The binder covers a surface of mycothiol acetyltransferase made of two neighbouring regions. One is a stretch of helix and loop rich in aromatic and aliphatic side chains. The other is a more polar set of loops, with adjoining strand and helix residues. All structures and binding outcomes here are computational estimates, and none has been measured.

The target sequence is: MQIRQAWPDDASAVAGVYVRSWQAAFAGLVPQHYLDAMEPSREESEWKTRIAETRWPSSGVLVAETEAGIVGFAGFGPSQETPAVAEIGTLYAMPEAWGTGIGKQLMLATLTALGQADYTQATLWVLEDNERARRFYEAAGWHADGTAVQDTTGGASLNKLRYRRPVG

The starting design, a 66-residue minibinder with three helices, is: SEERVERYLRRVEERLAEMGMSGLLPAFRVYLEAEREAAAAAGDPEGDSDDAYGITLYEFMRPVMQ

Predicted starting complex, target first:
């Protein structure tokens, strides 16, 4: 397994990680034809643009690549808050890759790039109810910073917590 | 039926626990009941089926999985 910068030609595989994660997570619970109809192409052009617009190391997309292909990715750049604070916008691995160290390696590589870019802090958003992700981030030195945003979708209330850690 | 929906919710609960997201079950339960009531009011006989529950789960999880 190798962590490397994404190229625009990786966009299809990055979009595929999202689709495969849905298929793996919800087999037997979501109708199979819904899962089979998910198309990476809907996300591919957006990812190609996003990857092409990165300016390493201030912004970037990293991929985790195995013999089976790309199984995880992380995207980062400057936060909307201030120029000296980074945001990790995505950190995503297929469910079958959980517990293999891929998420930790993506995180470490991202933090190394953020240090090279002279960011002093990094932020990310995580659902309050995503206990696995929260434990992962806390083990990696992140802490909730006290900011929360409520997303009300379809009558359900979902809280996102902002996490923060020092870089460098 | 209530037996069918509770059986489905137990399966969802198990999967959410595997994902470390057990806290989402109460919100999904509320969301699913609203959809079942709407389907019943519309006279949709297919609205109380595992496929309908699965479509509802898909829509509920879309913003979660973004």
């Amino acid at each position: 397994m190798q962590i490397r910068q994404a190229w625009p030609d990786d966009a299809s595989a990055v979009a595929g990680v999202y689709v495969r994660s849905w298929q793996a997570a919800f087999a037997g619970l979501v109708p199979q034809h819904y899962l089979d109809a998910m198309e990476p192409s809907r996300e591919e052009s957006e990812w190609k643009t996003r990857i092409a617009e990165t300016r390493w190391p201030s912004s970037g997309v990293l991929v985790a690549e195995t013999e089976a292909g790309i199984v995880g990715f992380a995207g980062f750049g400057p936060s909307q808050e201030t120029p000296a604070v980074a945001e990790i916008g995505t950190l995503y691995a297929m469910p079958e890759a959980w517990g293999t160290g891929i998420g930790k390696q993506l995180m470490l590589a991202t933090l190394t790039a953020l240090g090279q870019a002279d960011y002093t802090q990094a932020t990310l958003w995580v659902l309050e109810d995503n206990e696995r992700a929260r434990r992962f981030y806390e083990a990696a030195g992140w802490h909730a910073d006290g900011t929360a945003v409520q997303d009300t979708t379809g009558g359900a209330s979902l809280n996102k917590l902002r996490y923060r850690r020092p870089v460098g | 039926s209530e037996e069918r929906v509770e059986r489905y919710l137990r399966r969802v609960e198990e999967r959410l626990a595997e994902m470390g997201m057990s806290g989402l079950l109460p919100a999904f339960r509320v969301y699913l009941e609203a959809e079942r009531e709407a389907a019943a009011a519309a006279g949709d006989p297919e609205g109380d089926s595992d496929d309908a529950y699965g479509i509802t789960l898909y829509e509920f999880m879309r913003p979660v999985m973004q």

At the start, binder helix 1 lies along the target's A25 to L29, the turn into helix 2 meets the target's E131 and R132, and helix 3 rests on the target's W22, F26, V30 and Y34. Each candidate is compared with its parent, the best design so far. Substitutions always refer to the binder.

What does R11H + V64I do to the starting design?

It is predicted to weaken binding. In helix 1, R11 hydrogen-bonds to the backbone of target G28 and lies against target L29, whereas the shorter histidine loses the bond and only grazes L29. In helix 3, I64 keeps target L127 and adds L158. The lost reach of arginine is a plausible cause, though binder M21 also gives up a backbone hydrogen bond to target E131.

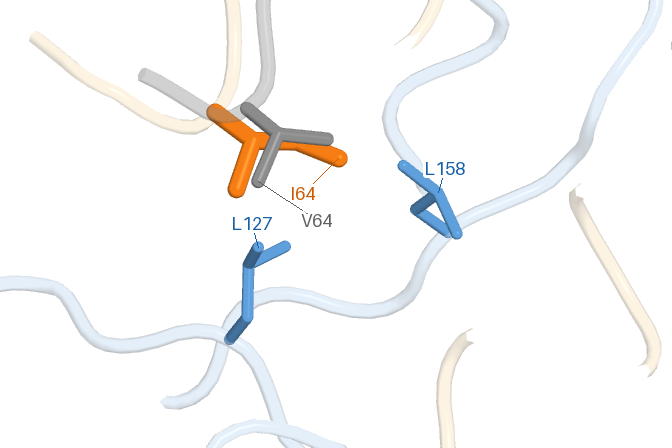
V64I beside target L127 and L158, with the old side chain gray, the new one orange and target residues blue. Dashes in these pictures mark polar contacts in a single prediction; the text counts only contacts that most of the models share.

How does V5A + Y31R + Y58F, one substitution in each helix, fare?

Predicted binding is much weaker, and the complex cannot be modelled with confidence. In the parent, V5 has no stable contact, Y31 touches target G154, and Y58 sits against target W22, V30 and Y34. Without a dependable new structure, the contacts cannot explain the result or implicate any one substitution.

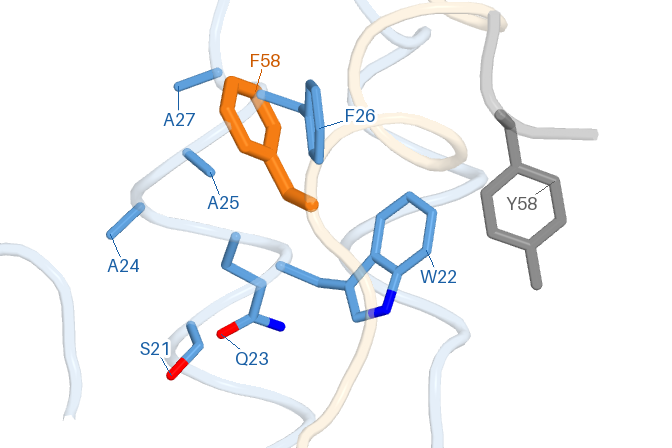
Y58F laid onto the parent's pose, near target S21 to A27.

What about Y8F + Y31R?

This pair is predicted to strengthen binding, and it becomes the parent. F8 still leans on target L29, although it lacks the hydroxyl that bonded to that residue's backbone. R31 shifts the helix 2 contact from target G154 to G155. A flexible, polar side chain may suit this glycine-containing loop, but the credit cannot be divided between the substitutions.

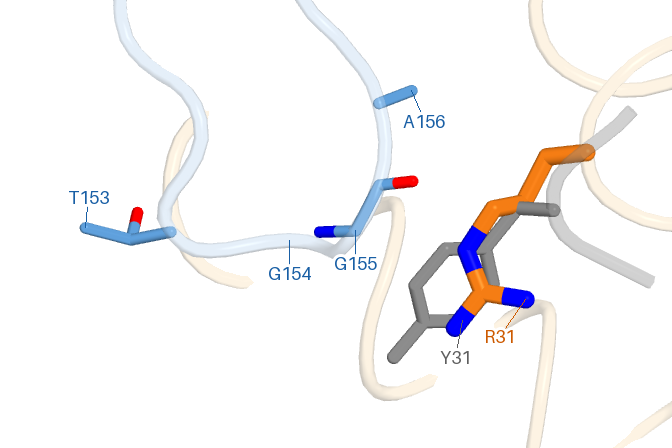
Y31R beside the target loop from T153 to A156.

Does G20Q + D51I change the picture?

It is predicted to be deleterious. G20, in the loop after helix 1, pairs its backbone with those of target E131 and R132. Glutamine keeps the R132 bond and adds one to target R135, but loses E131. Glycine's conformational freedom may be what lets this turn fit. In helix 3, position 51 only brushes target P31 as either residue.

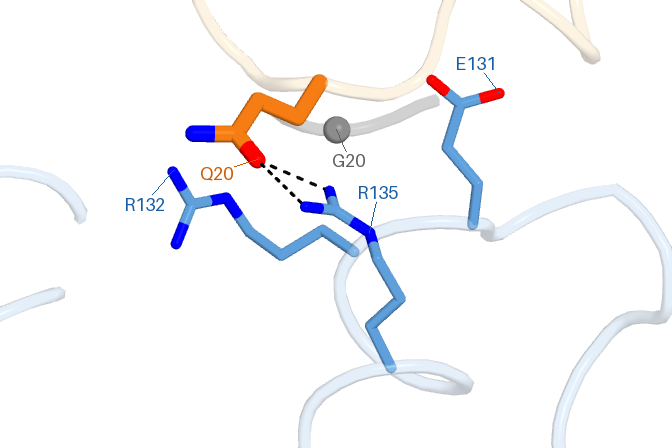
G20Q with target E131, R132 and R135.

What follows from L57F + P63R in helix 3?

The candidate is predicted to bind far more weakly. L57 nestles among target F26, L29 and V30, while the larger phenylalanine loses V30. R63 exchanges proline's contact with target G154 for T153 and a hydrogen bond to the T152 backbone. Despite some new contacts elsewhere, binder M19 leaves target F26 and W98, suggesting a disturbance that spreads across the interface.

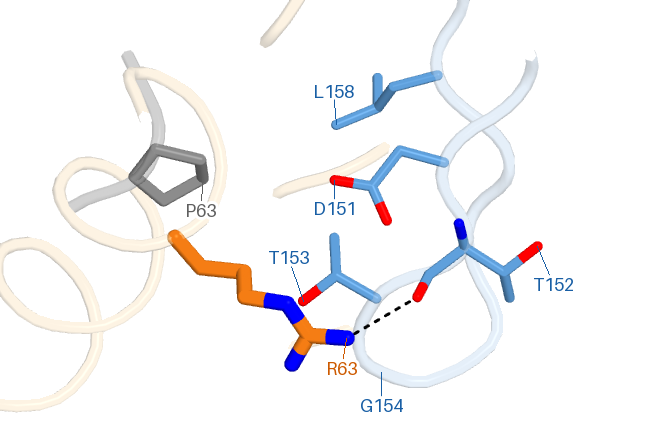
P63R among target D151 to G154 and L158.

How does V12I + E18L + F60M compare with the parent?

It is expected to be a much weaker binder, with no reliable bound arrangement. In the parent's helix 1, V12 and E18 only skim target L29 and W98, respectively, whereas F60 in helix 3 presses on target A156 and L158. Losing that broad, rigid ring may be costly, but its effect is not isolated.

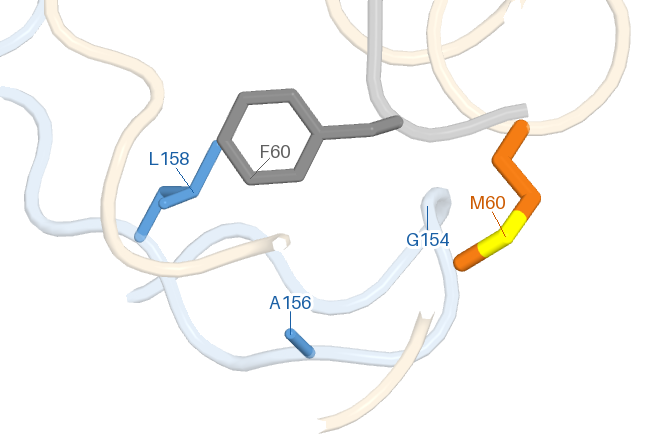
F60M near target G154, A156 and L158.

What happens with R15E + E18D in helix 1?

Predicted binding falls sharply, and the binder's placement becomes uncertain. R15 donates a hydrogen bond to the backbone of target A25 and lies across A25 and L29. Glutamate is shorter and cannot donate that bond, a likely part of the cost. Aspartate at 18, where the parent only skims target W98, also tends to favor helices less than glutamate does.

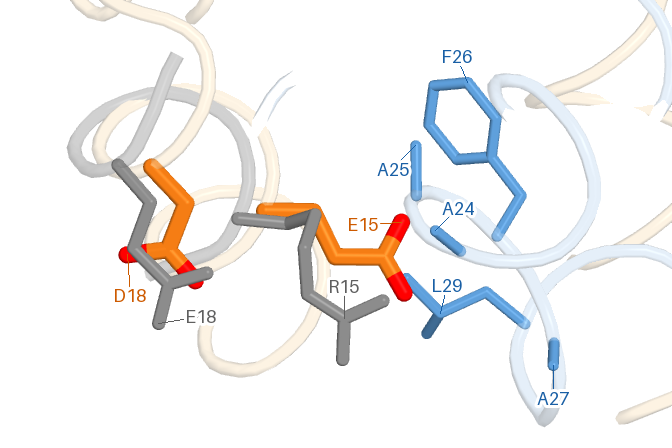
R15E + E18D laid onto the parent's pose, by target A24 to A27 and L29.

What is the effect of R15M + F60Q?

It is predicted to be strongly deleterious, and no convincing complex emerges. Methionine offers a long nonpolar chain but cannot replace arginine's hydrogen bond to target A25. Glutamine puts a polar amide where F60 covers target A156 and L158. Either mismatch could account for the outcome.

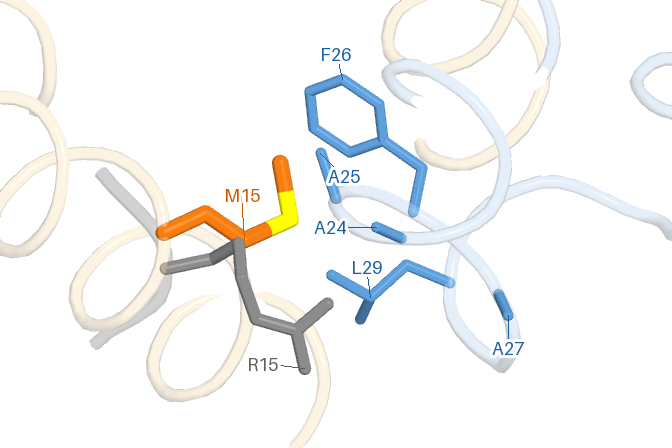
R15M laid onto the parent's pose, by target A24 to A27 and L29.

Where does V12H + Y58Q leave the design?

It is predicted to bind much more weakly, with its position on the target unresolved. Histidine brings a polar ring to the slight contact between V12 and target L29. Glutamine removes the aromatic ring that meets target W22, V30 and Y34. That second change looks the likelier cause, since a flexible amide is a poor partner for those hydrophobic groups.

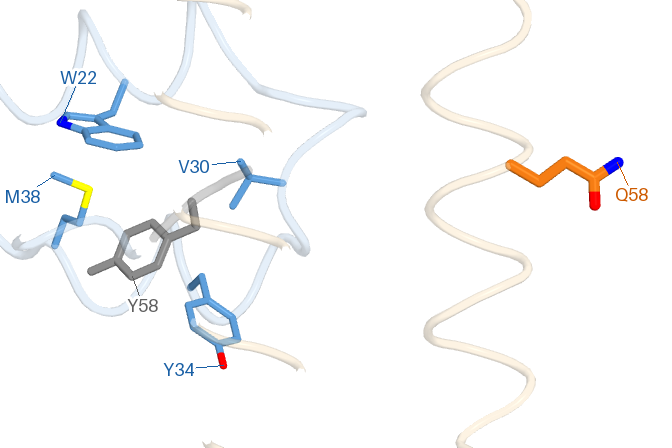
Y58Q laid onto the parent's pose, among target W22, V30, Y34 and M38.

And S22H + Q66I?

Predicted binding is weaker. Position 22, early in helix 2, keeps its backbone hydrogen bond to target E131. At the binder's C terminus, Q66 scarcely reaches target Y18, while I66 makes a backbone hydrogen bond to target Y92. These contacts do not explain the decline.

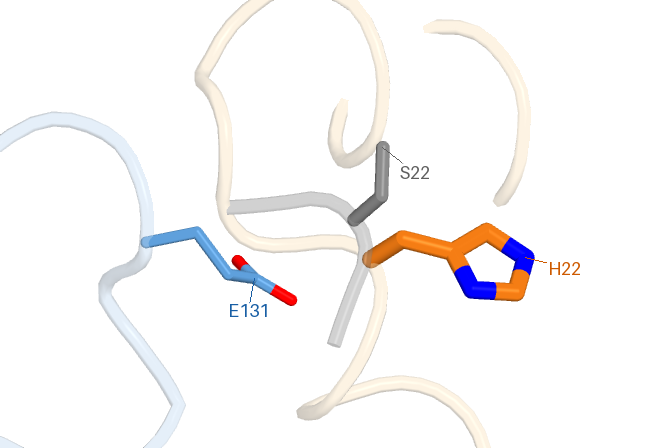
S22H next to target E131.

What comes of F8Q + G23Y + R31M?

The set is predicted to weaken binding greatly, leaving no trustworthy model of the complex. It removes the ring on target L29, replaces the arginine beside target G155, and adds a large side chain where G23 bonds through its backbone to target E131. Crowding at that close approach is plausible, but the effects cannot be separated.

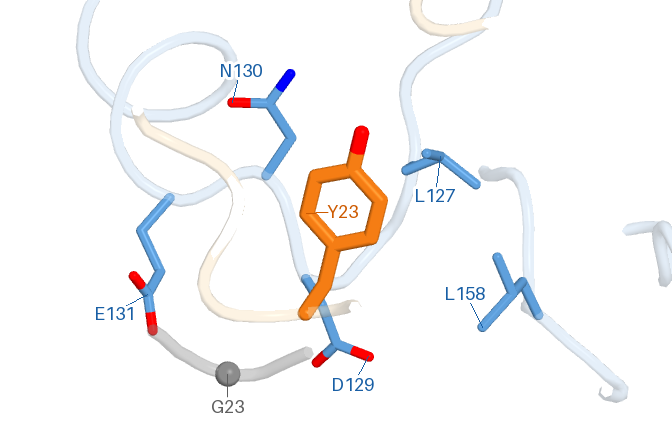
G23Y laid onto the parent's pose, near target L127, D129 to E131 and L158.

How does the target receive S22V + M61W?

Predicted binding is far weaker. With valine at 22, the backbone hydrogen bond to target E131 disappears. In helix 3, M61 touches both target W22 and F26, but tryptophan keeps only F26, and nearby binder M65 loses F26. New hydrogen bonds to target A27 and Y92 do not compensate. A pliable methionine may fit between the target's rings better than a rigid indole.

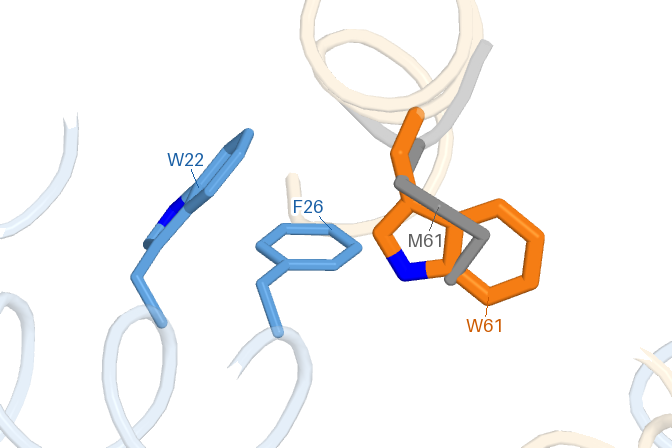
M61W against target W22 and F26.

What does L24W + Y58R + F60M yield?

It is expected to be a far weaker binder, and the modelling settles on no clear placement. Tryptophan adds bulk where L24, in helix 2, meets target D129 and L158. Arginine brings charge to the patch of target W22, V30 and Y34, and methionine removes the ring over target A156 and L158. Several fitted hydrophobic contacts are probably disrupted together.

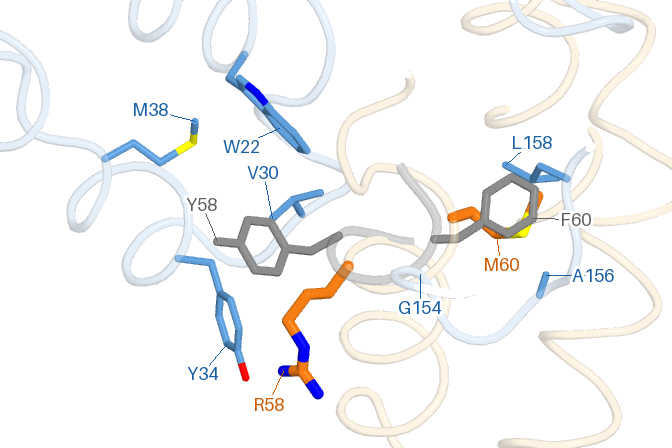
Y58R + F60M laid onto the parent's pose, near target W22, V30, Y34, M38, A156 and L158.

What is the outcome of V5A + V30A + Y58F?

It is predicted to be beneficial and is carried forward as the parent. Binder positions 5 and 30 make no lasting target contact before or after. F58 retains target W22, V30 and Y34 and also reaches M38, so a wholly nonpolar ring may suit this patch. V5A and Y58F also appeared alongside Y31R in a candidate with much weaker predicted binding. This one additionally carries F8 and A30, which suggests that context matters.

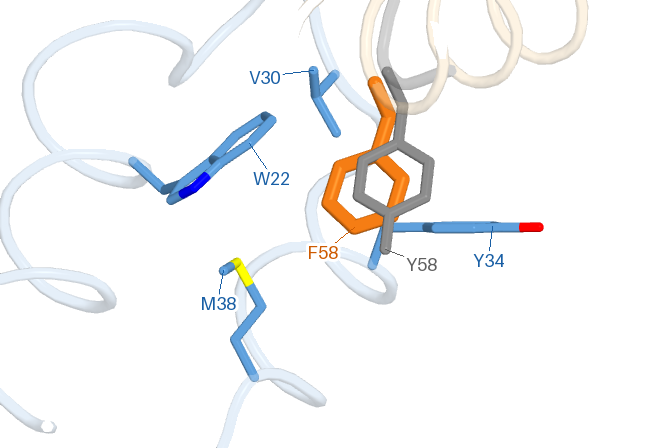
Y58F among target W22, V30, Y34 and M38.

How does R31D + M61W + V64M perform on this parent?

It is predicted to bind much more weakly, without a credible bound structure. R31 here hydrogen-bonds to the backbone of target G155 and lies on G155 and A156, a role that short, acidic aspartate is unlikely to fill. Tryptophan again replaces the methionine on target W22 and F26, and V64M alters the contact with target L127. Any of these may contribute.

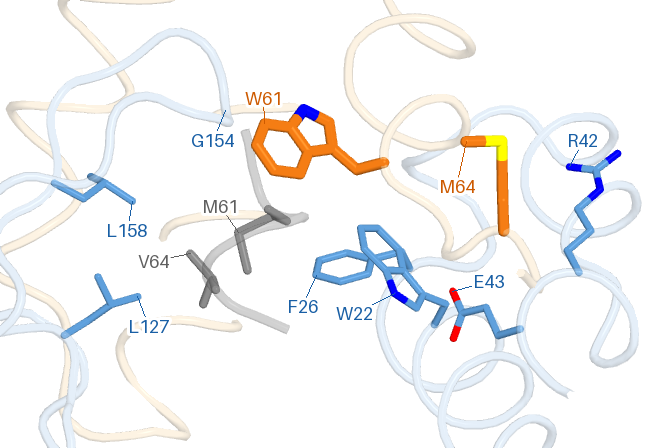
M61W + V64M laid onto the parent's pose, near target W22, F26, L127 and L158.

What do the lysines of R62K + P63K do in helix 3?

They are predicted to weaken binding substantially. K62 still rests on target W22, and K63 keeps target G154 while adding T153. Other contacts form, including a hydrogen bond from binder E59 to target Y34. However, binder M19 again leaves target F26 and W98, and binder R15 stops lying against target A25. Proline may shape the end of helix 3 in a way that seats the whole binder.

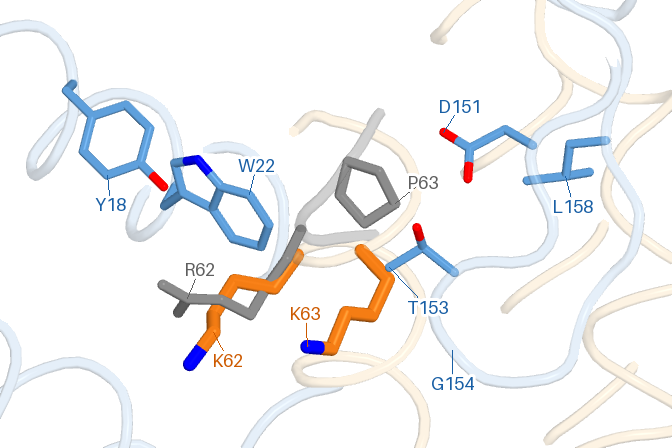
R62K + P63K near target Y18, W22, D151, T153, G154 and L158.

How does R62K + P63E compare?

Predicted binding is weaker than the parent's, though the drop is smaller than with lysine at 63. K62 stays on target W22, while E63 trades target G154 for T153. The same M19 and R15 contacts vanish. Glutamate thus seems less costly than lysine, but M19 slips with every replacement tried at 63, pointing to the loss of proline more than to charge.

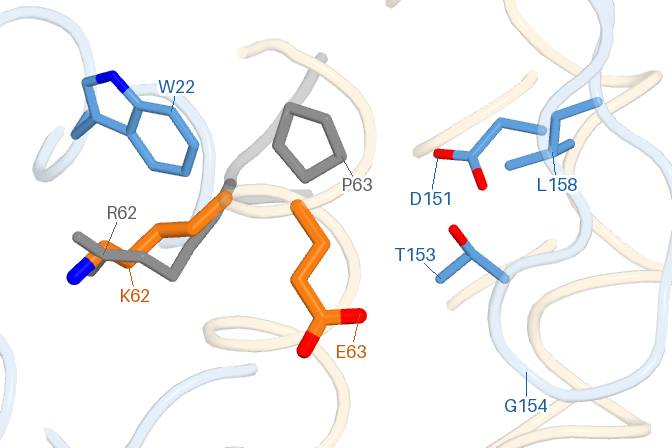
R62K + P63E near target W22, D151, T153, G154 and L158.

What results from A38R + T56V, in helices 2 and 3?

This candidate is predicted to bind more tightly, and it takes over as the parent. Neither position has a persistent target contact before or after, so the contacts do not explain the gain. An indirect effect on the binder's own fold is possible.

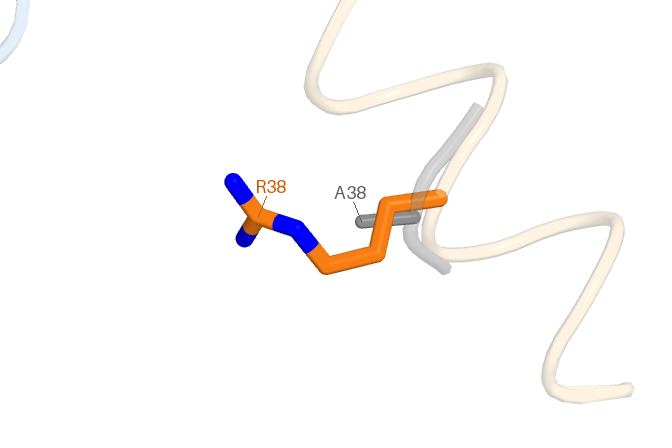
A38R, with no target residue close enough to be drawn.

What does R15M + G20S do?

It is predicted to be strongly deleterious. M15 touches target F26 and L29 but loses the hydrogen bond to target A25. S20 keeps the backbone pairing with target E131 and bonds to R135, yet loses the pairing with R132. Binder M19 also leaves target A25 and F26, and binder L57 leaves target V30. As with glutamine, replacing G20 appears to compromise the turn, though R15M may share the responsibility.

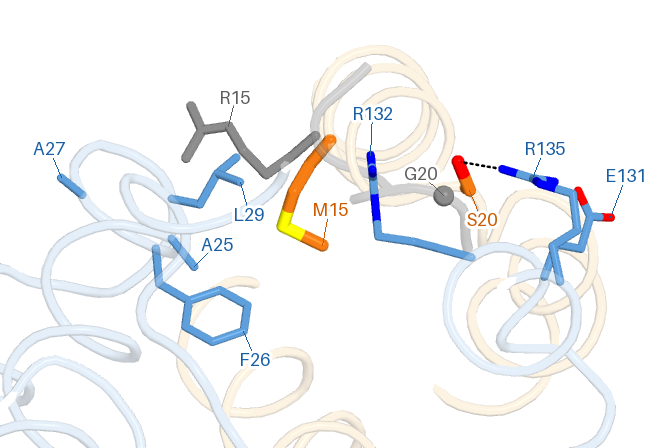
R15M + G20S near target A25 to A27, L29, E131, R132 and R135.

The best design overall carries V5A + Y8F + V30A + Y31R + A38R + T56V + Y58F. It is predicted to bind far more tightly than the starting design, and its interface is modelled with confidence.

Its sequence is: SEERAERFLRRVEERLAEMGMSGLLPAFRARLEAERERAAAAGDPEGDSDDAYGIVLFEFMRPVMQ

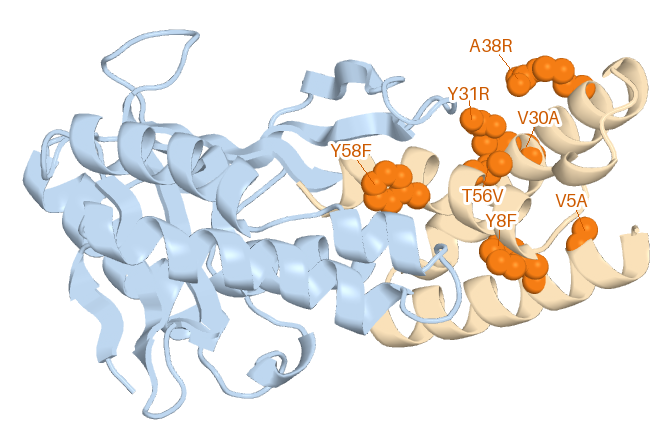
The final complex, with the target pale blue, the binder pale orange and side chains that differ from the start as orange spheres.

So what does this target want from a binder?

The predictions favor a closely fitted hydrophobic face over the target's W22, F26, L29, V30 and Y34. The binder supplies it with aromatic rings at 8 and 58, leucine at 57, and flexible methionines at 19, 61 and 65. Binder L24, F60 and V64 extend the nonpolar cover to the target's L127, A156 and L158.

Around this face, the predictions favor hydrogen bonds to exposed target backbone. Long donors serve this role, with binder arginines 11, 15 and 31 reaching the target's G28, A25 and G155. Glycine at 20 lets the binder's own backbone pair with the target's E131 and R132, and proline at 63 appears to keep the binder seated.

The predictions disfavor polar or charged residues at 58, larger rings at 57 or 61, added bulk at 20 or 23, and the loss of F60, P63 or the interface arginines. Because the substitutions came in groups, these preferences are inferences, and positions away from the target may matter too.